# Mutating a nanobody against a helix-turn-helix protein

The target was a helix-turn-helix type 11 domain-containing protein from Bacillota, possibly just one domain of it. The binder was a 114-residue nanobody.

Target sequence: MQKELLAKHLRRYHHGAENAVISRELEHTFRVSGKELRDQVNALRRAGVPIASDQNGYFYAKTEAEVRLTIQHMRNRISGISAAITGLRHSLAAFDNTQIRLPLEGGDDS

Starting nanobody: QVQLQESGGGLVQAGGSLRLSCAASGSISSNDFMGWYRQAPGKQREFVAISILILELYAGSVKGRFTISRDNAKNTVYLQMNSLEPEDTAVYYCNVFTNSADYWGQGTQVTVSA

Predicted starting complex, target first:
């Protein structure tokens, strides 16, 4: 799939949030996998093309607000992943008891 | 209706430069896509570059060598082609993509000799 064709399609048929399209429909239209579609959307976004998304799917943004909201949703996901990683790092302490002795808490993991 | 008139094609030696122009008549919004495609003999038409407002997309094979620019006051798109190679030999087509239609120019021949 050529990314300029995806951009033209969204601009023609899915301009603005009210015309958002679910990823499954785009996958069928372009005969691509969900991974390939996400990769092409990411490539367009990296090039500065205003491909927005919300709970109703992808669209070509009409407004600055639509782009800003998409950015904020993506930032919220990053924050959630970071918090989960921090929690997993803390959980490593549960595996520090493979030897019967005092933990190295003063100098080991946190 | 939109009509497209291309100019600037020709014969050039490898390493040389050409500048293509495409003037569009009719109603074109600054938000409409204007760009360039090309077709070499025996090959399918391929994407070269497209301008969307202030944004530019390029095919990988021309990135860094070709520059698209657009003059919205004149409804004209340009393709500056530098460091031309024989593989760039093709008919170059102007394209305007609007909400309602695709418009194509007649093409201009670019020939790059070794």
């Amino acid at each position: 799939m050529q990314k300029e064709l995806l951009a033209k399609h969204l601009r023609r048929y899915h301009h603005g949030a009210e015309n958002a399209v679910i990823s499954r429909e785009l996958e069928h239209t372009f005969r691509v996998s969900g991974k390939e579609l996400r990769d092409q959307v990411n490539a367009l976004r990296r090039a500065g093309v205003p491909i927005a998304s919300d709970q109703n799917g992808y669209f070509y943004a009409k407004t600055e607000a639509e782009v800003r909201l998409t950015i904020q949703h993506m930032r919220n996901r990053i924050s959630g992943i970071s918090a989960a990683i921090t929690g997993l790092r803390h959980s490593l302490a549960a595996f520090d008891n493979t030897q019967i002795r005092l933990p190295l808490e003063g100098g080991d993991d946190s | 209706q939109v009509q497209l008139q291309e100019s600037g094609g020709g014969l050039v030696q490898a390493g040389g430069s050409l500048r293509l122009s495409c003037a569009a008549s009719g109603s074109i919004s600054s938000n409409d896509f204007m760009g360039w495609y090309r077709q070499a003999p025996g090959k399918q038409r391929e994407f070269v570059a497209i301008s969307i407002l202030i944004l530019e997309l390029y095919a990988g094979s021309v990135k860094g060598r070709f520059t698209i620019s657009r003059d919205n006051a004149k409804n004209t798109v340009y393709l500056q082609m530098n460091s031309l190679e024989p593989e760039d030999t093709a008919v170059y087509y102007c394209n305007v993509f609007t909400n309602s239609a695709d418009y194509w120019g007649q093409g201009t021949q670019v020939t790059v000799s070794a």

Residues are numbered sequentially along each chain, not by an antibody scheme. All structures and binding outcomes here came from computational prediction, not measurement.

The starting design sat against a charged helical stretch of the target and a nearby loop. Its CDR1 residue F33 rested on target A7, K8, R11 and Y60. In the framework, Y37 hydrogen-bonded to target E4 and K8, and F47 lay against E4. CDR2 covered the target's loop at G48 and V49 with L55 and L57. CDR3 gathered around target K8, R11 and especially R12, which received backbone hydrogen bonds and a salt bridge from binder D102.

Each design was built on, and compared with, the best one so far, called the parent.

## F33T/A101G

Binder F33 lay across target A7, K8, R11 and Y60, while A101 in CDR3 made a backbone hydrogen bond to target R12. F33T/A101G yielded a binder predicted to grip the target less firmly than the parent. It could not be placed reliably. Losing the ring's broad surface or loosening CDR3 with glycine could each have been responsible.

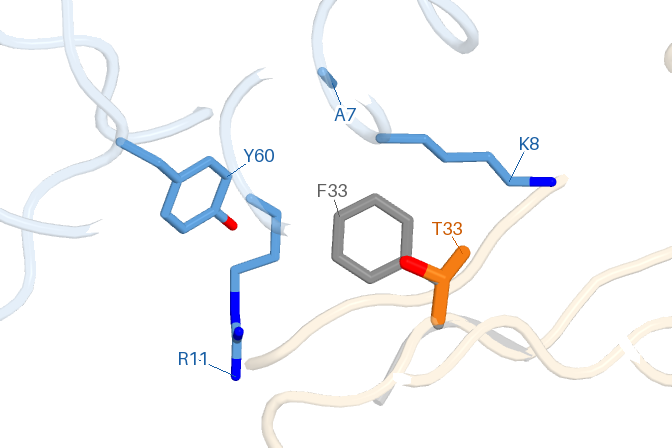
F33T laid onto the parent's pose near target A7, K8, R11 and Y60, with the old side chain gray, the new one orange and target residues blue. Only one of the repeated predictions is pictured each time, with dashes for its possible hydrogen bonds; the text follows the consensus of the predictions, so the two can differ.

## L55T/E56L

In CDR2, L55 rested on target G48 and V49, and E56 had no lasting contact. The bottom line on L55T/E56L was greatly improved predicted binding, and it became the parent. T55 hydrogen-bonded to the backbone of target A47 and G48 while nestling against both and V49. L56 stayed off the target. Threonine's hydroxyl plausibly suited the exposed backbone where a helix ends, though neither mutation was tested alone.

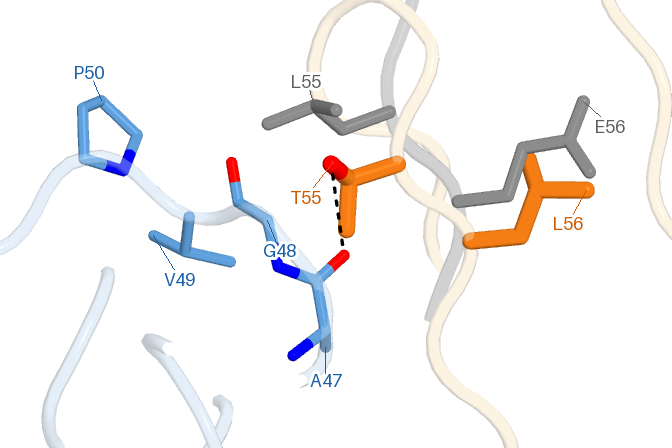
L55T/E56L beside target A47, G48, V49 and P50.

## N31E/N99V

N31 in CDR1 only grazed target R11, while N99 in CDR3 hydrogen-bonded to R11 and, through the backbone, to R12. On evaluation, N31E/N99V was predicted to bind about as strongly as the parent, which was kept. E31 formed a salt bridge with R11, and V99 retained only the backbone bond. Binder I52 and L53 also met target V49 and P50. Gains and losses may have cancelled.

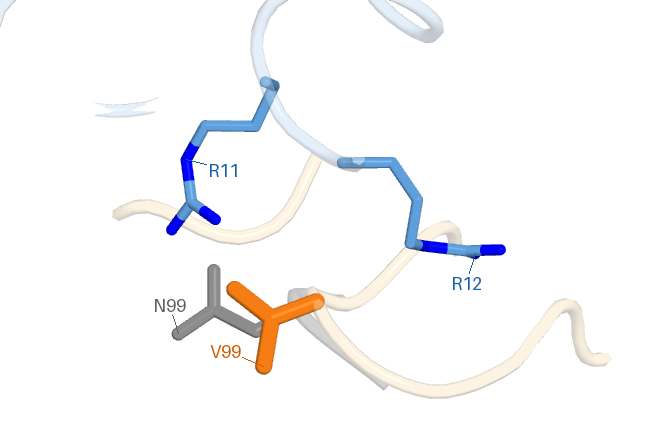
N99V beside target R11 and R12.

## F33Y/T55I

Binder F33 covered target A7, K8, R11 and Y60, and T55 bonded to the target backbone at A47 and G48. Applied to the parent, F33Y/T55I strongly disfavored predicted binding. No trustworthy pose emerged. Isoleucine lacks threonine's hydrogen-bonding hydroxyl, while tyrosine adds a hydroxyl where there may have been no room, so either could have hurt.

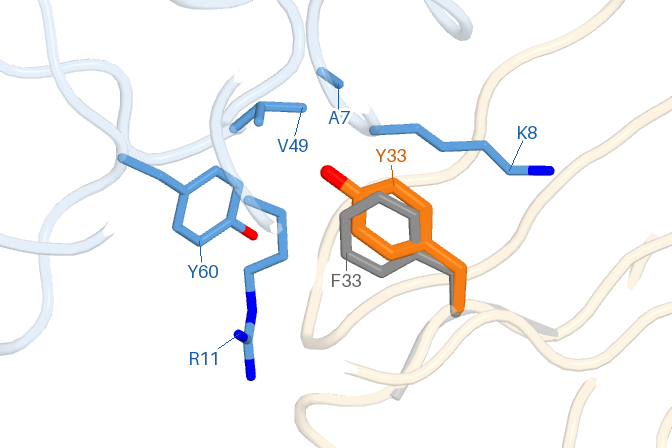
F33Y laid onto the parent's pose near target A7, K8, R11, V49 and Y60.

## F97S/S100E

In CDR3, F97 leaned on target K8, R11 and R12, and S100 brushed R12. Judged against the parent, this variant's predicted hold was neither firmer nor looser, and it was set aside. S97 still touched K8 and now hydrogen-bonded to R12, while E100 remained peripheral. Binder D102 gained salt bridges to K8 and R12. Polar contacts apparently made up for the missing ring.

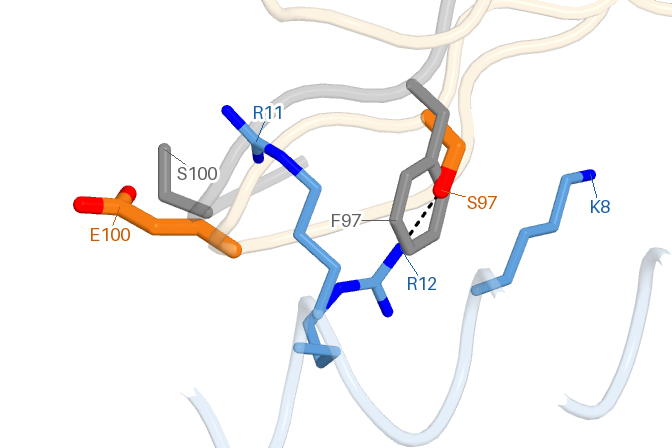
F97S/S100E beside target K8, R11 and R12.

## D102G

In this parent, D102 of CDR3 made only glancing contact with target R12. The predicted effect of D102G was highly unfavorable for binding. The complex had no dependable pose. So faint a contact does not explain the loss, but the aspartate may have offset the target's positive charge, or glycine may have left CDR3 too flexible.

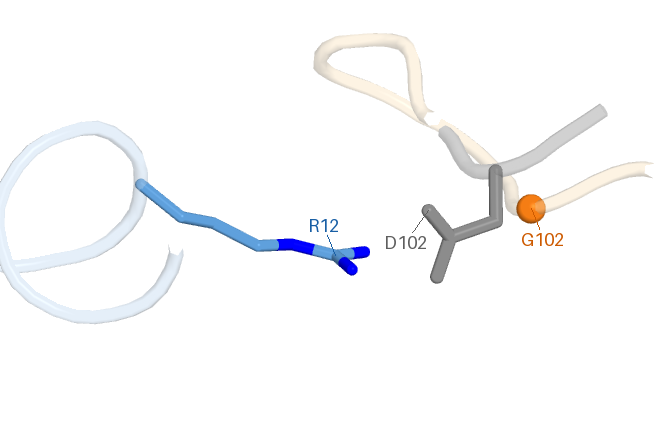
D102G beside target R12.

## N31E

Binder N31 sat at the edge of the interface, just reaching target R11. N31E alone yielded a binder predicted to grip just as firmly as the parent, so it was not carried forward. E31 made a salt bridge with R11, and binder I52 and L53 again met target V49 and P50. An exposed salt bridge may barely repay the cost of displacing water.

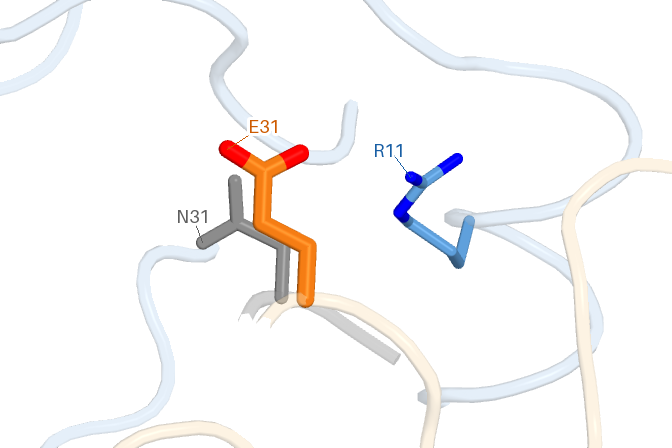
N31E beside target R11.

## F97L/S100K

Binder F97 lay along target K8, R11 and R12, with S100 skimming R12. For F97L/S100K, the bottom line was poorer predicted binding. L97 touched the same residues, K100 made a backbone bond to R12, and new contacts included a salt bridge from binder D32 to R11. However, binder T98 and N99 lost their backbone bonds to R12, and T55 slipped off target G48. An added positive charge near the arginines may have unsettled CDR3.

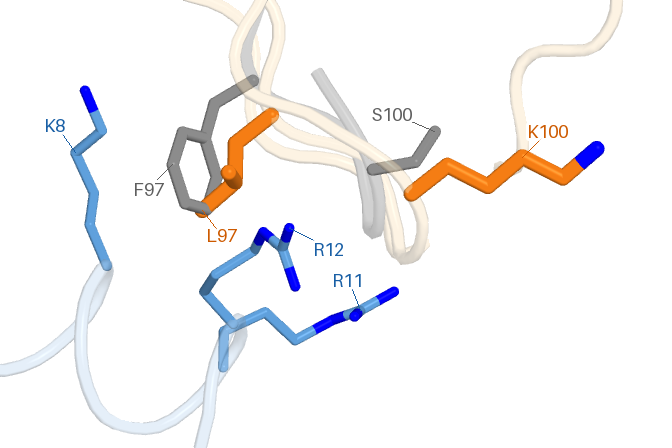
F97L/S100K beside target K8, R11 and R12.

## T55H/N95W

Binder T55 held the target at A47, G48 and V49, and N95 in CDR3 hydrogen-bonded to target K8. Once evaluated, T55H/N95W was expected to bind far more weakly than the parent. Its position on the target was uncertain. Both mutations replaced small hydrogen-bonding side chains with rings, and either may have crowded the interface.

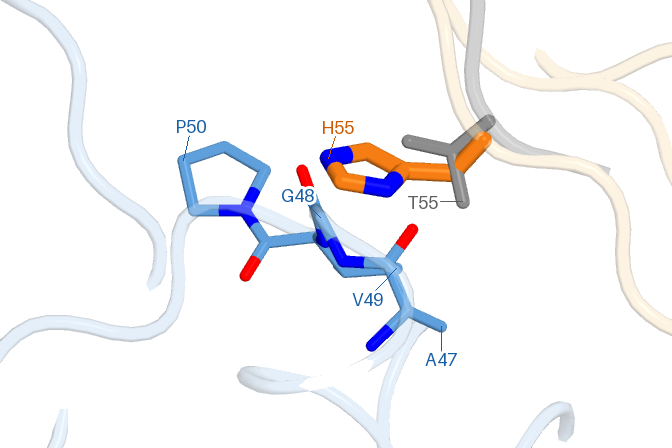
T55H laid onto the parent's pose near target A47, G48, V49 and P50.

## Y58D/S100K

Y58 in CDR2 lightly touched target K3, as binder S100 did R12. Applied to the parent, Y58D/S100K disfavored binding in the model. D58 found no stable partner, and K100 stayed marginal. Binder I52, L53 and D102 gained contacts, while T55 lost its packing against target G48. Both designs with K100 had fallen behind, consistent with charge repulsion, though each carried another mutation.

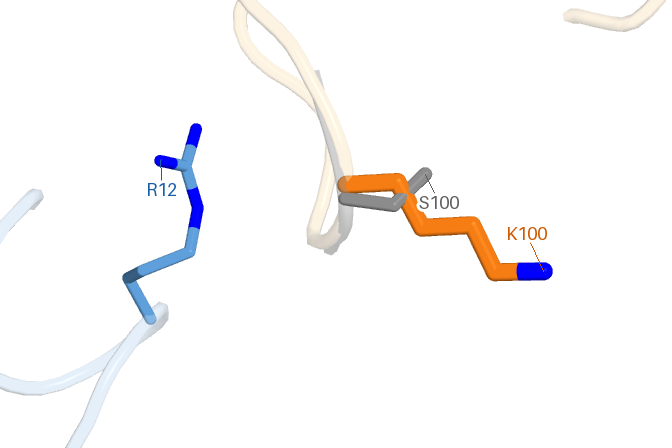
S100K beside target R12.

## F97S/N99V

Binder F97 rested on target K8, R11 and R12, and N99 hydrogen-bonded to both arginines. Judged against the parent, the variant's predicted hold was firmer, and it became the new parent.

S97 touched K8 and hydrogen-bonded to R12, while V99 lay against R11 and kept the backbone bond to R12. Binder N31 gained a backbone bond to R11, and D32 and D102 gained salt bridges to R11 and K8 respectively, although T55 eased off target G48. Each mutation had appeared in a neutral pair before. Together, they may have let the loops settle closer around the basic side chains.

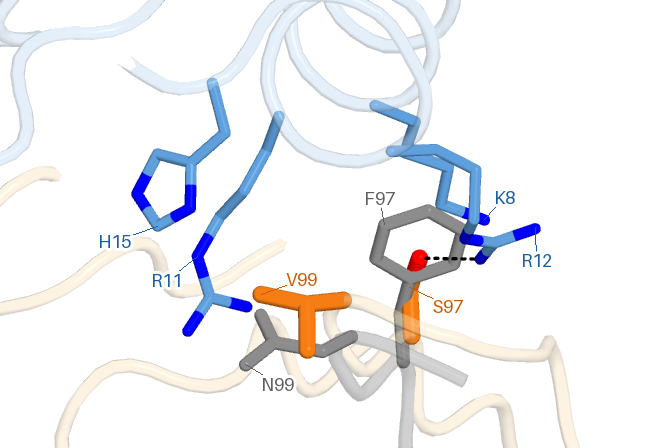
F97S/N99V beside target K8, R11, R12 and H15.

## V99Y/A101S

Binder V99 pressed on target R11, and both it and A101 made backbone bonds to R12. The computed effect of V99Y/A101S was unfavorable for binding. Those bonds survived, but Y99 lay against target H15 instead of R11, and binder D102 lost its salt bridge to K8. The new contact seemingly did not repay those losses.

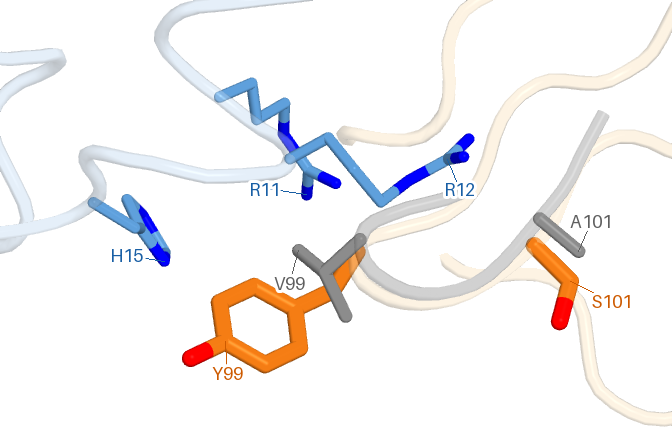
V99Y/A101S beside target R11, R12 and H15.

## S100W

S100 in CDR3 hardly reached target R12. S100W yielded a binder predicted to grip far less firmly than the parent. W100 made no more contact than serine had, and binder T55 lost its hold on target V49. The contacts explain little of the drop, though the bulky ring may have distorted CDR3.

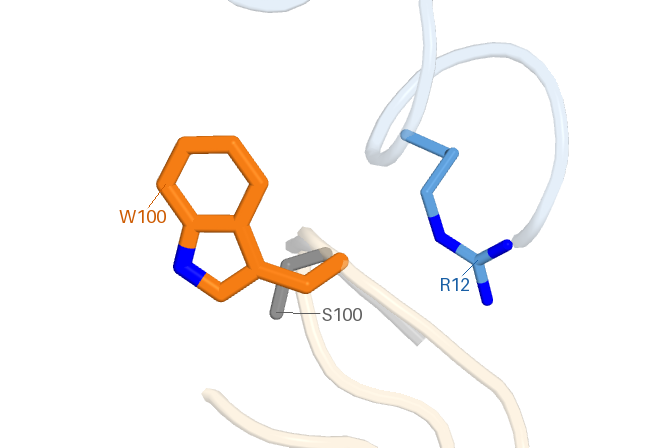
S100W beside target R12.

## N31E on the F97S/N99V parent

Binder N31 now made a backbone hydrogen bond to target R11. The bottom line on N31E here was improved predicted binding, and it became the parent. Yet E31 only brushed R11, so direct contacts do not account for the gain. Longer-range attraction to the basic helix is one possibility, but it would have to depend on context, since the same mutation had been neutral earlier.

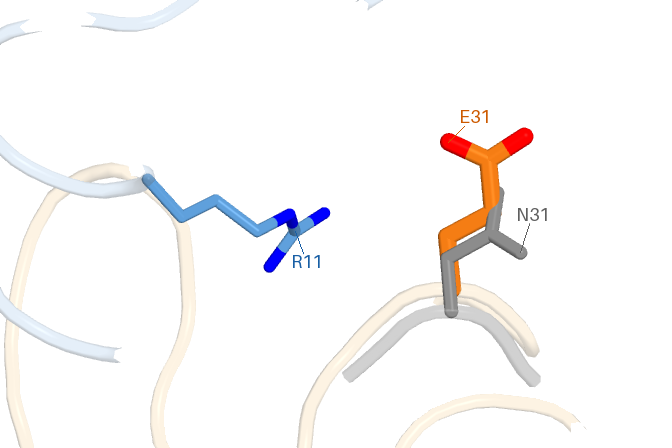
N31E beside target R11.

## I52T

I52 in CDR2 made hydrophobic contact with target V49. On evaluation, I52T was predicted to bind much more weakly than the parent. T52 no longer held the target. Binder L53 left target P50 and D102 lost its salt bridge to K8, although T55 regained G48. The smaller, more polar threonine probably could not cover V49 and support the surrounding contacts.

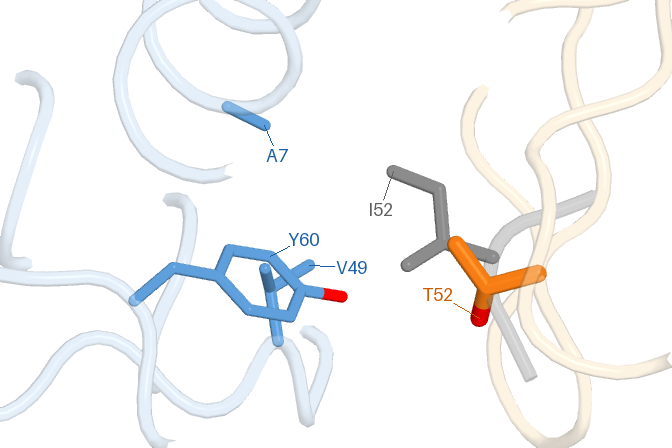
I52T beside target A7, V49 and Y60.

## D32P/A101V

D32 in CDR1 formed a salt bridge with target R11, and binder A101 made a backbone bond to R12. Applied to the parent, D32P/A101V disfavored predicted binding. Both new residues merely grazed those arginines. Binder E31 and S97 picked up backbone bonds to R11, but these apparently could not replace the lost interactions.

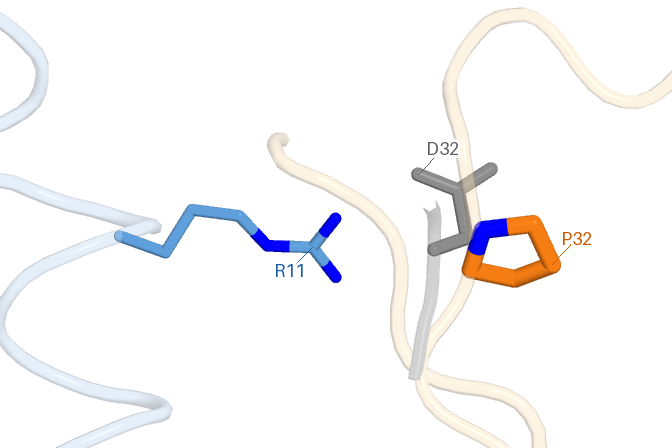
D32P beside target R11.

## I50W/T98I

I50 in CDR2 lay against target E4, and T98 in CDR3 made a backbone bond to target R12. Judged against the parent, this variant's modelled hold was far looser. W50 reached both E4 and A7, and I98 kept the backbone bond. However, binder I52 and T55 came off target V49, and L53 off P50. Tryptophan may have wedged CDR2 away, though the two mutations were not separated.

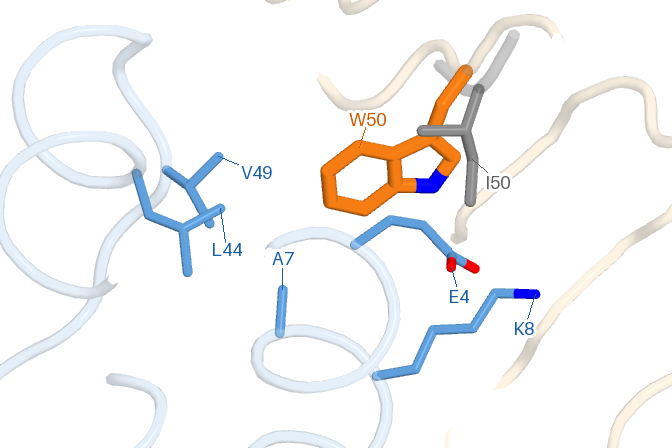
I50W beside target E4, A7, K8, L44 and V49.

## What this target wants from a binder

The best design carried N31E/L55T/E56L/F97S/N99V. It had a confidently modelled interface and was predicted to bind far better than the start.

Final nanobody: QVQLQESGGGLVQAGGSLRLSCAASGSISSEDFMGWYRQAPGKQREFVAISILITLLYAGSVKGRFTISRDNAKNTVYLQMNSLEPEDTAVYYCNVSTVSADYWGQGTQVTVSA

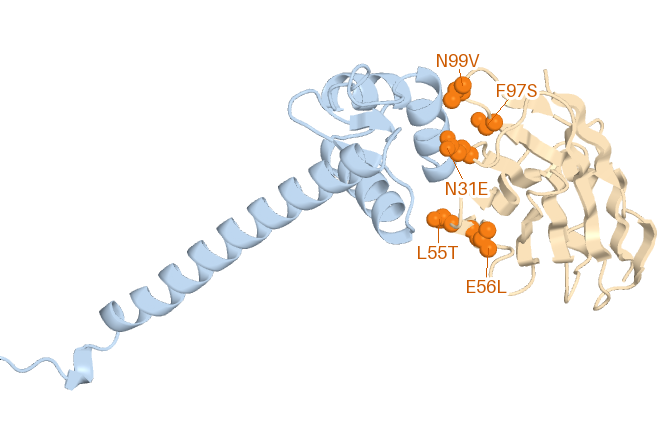
The whole final complex, with the target pale blue, the binder pale orange and side chains that differ from the start as orange spheres.

Around target K8, R11 and R12, the predictions favor acidic and compact partners. Binder D32 paired with R11, D102 paired with K8 and R12, and Y37 and N95 hydrogen-bonded to K8. Binder S97 and V99 helped as a pair, and E31 helped once they were present. The CDR3 backbone held R12 at positions 98, 99 and 101, while F33 supplied an aromatic face for target A7, K8, R11 and Y60.

From target A47 to P50, the predictions favor hydrophobic cover from binder I52 and L53, with a small hydrogen-bonding side chain at 55, where threonine arrived together with L56.

The clearest things to avoid, each predicted to be costly on its own, are glycine at binder position 102, threonine at 52 and tryptophan at 100. Evidence from paired mutations also cautions against lysine at 100, replacing F33 or D32, and larger side chains at 50, 55 or 95.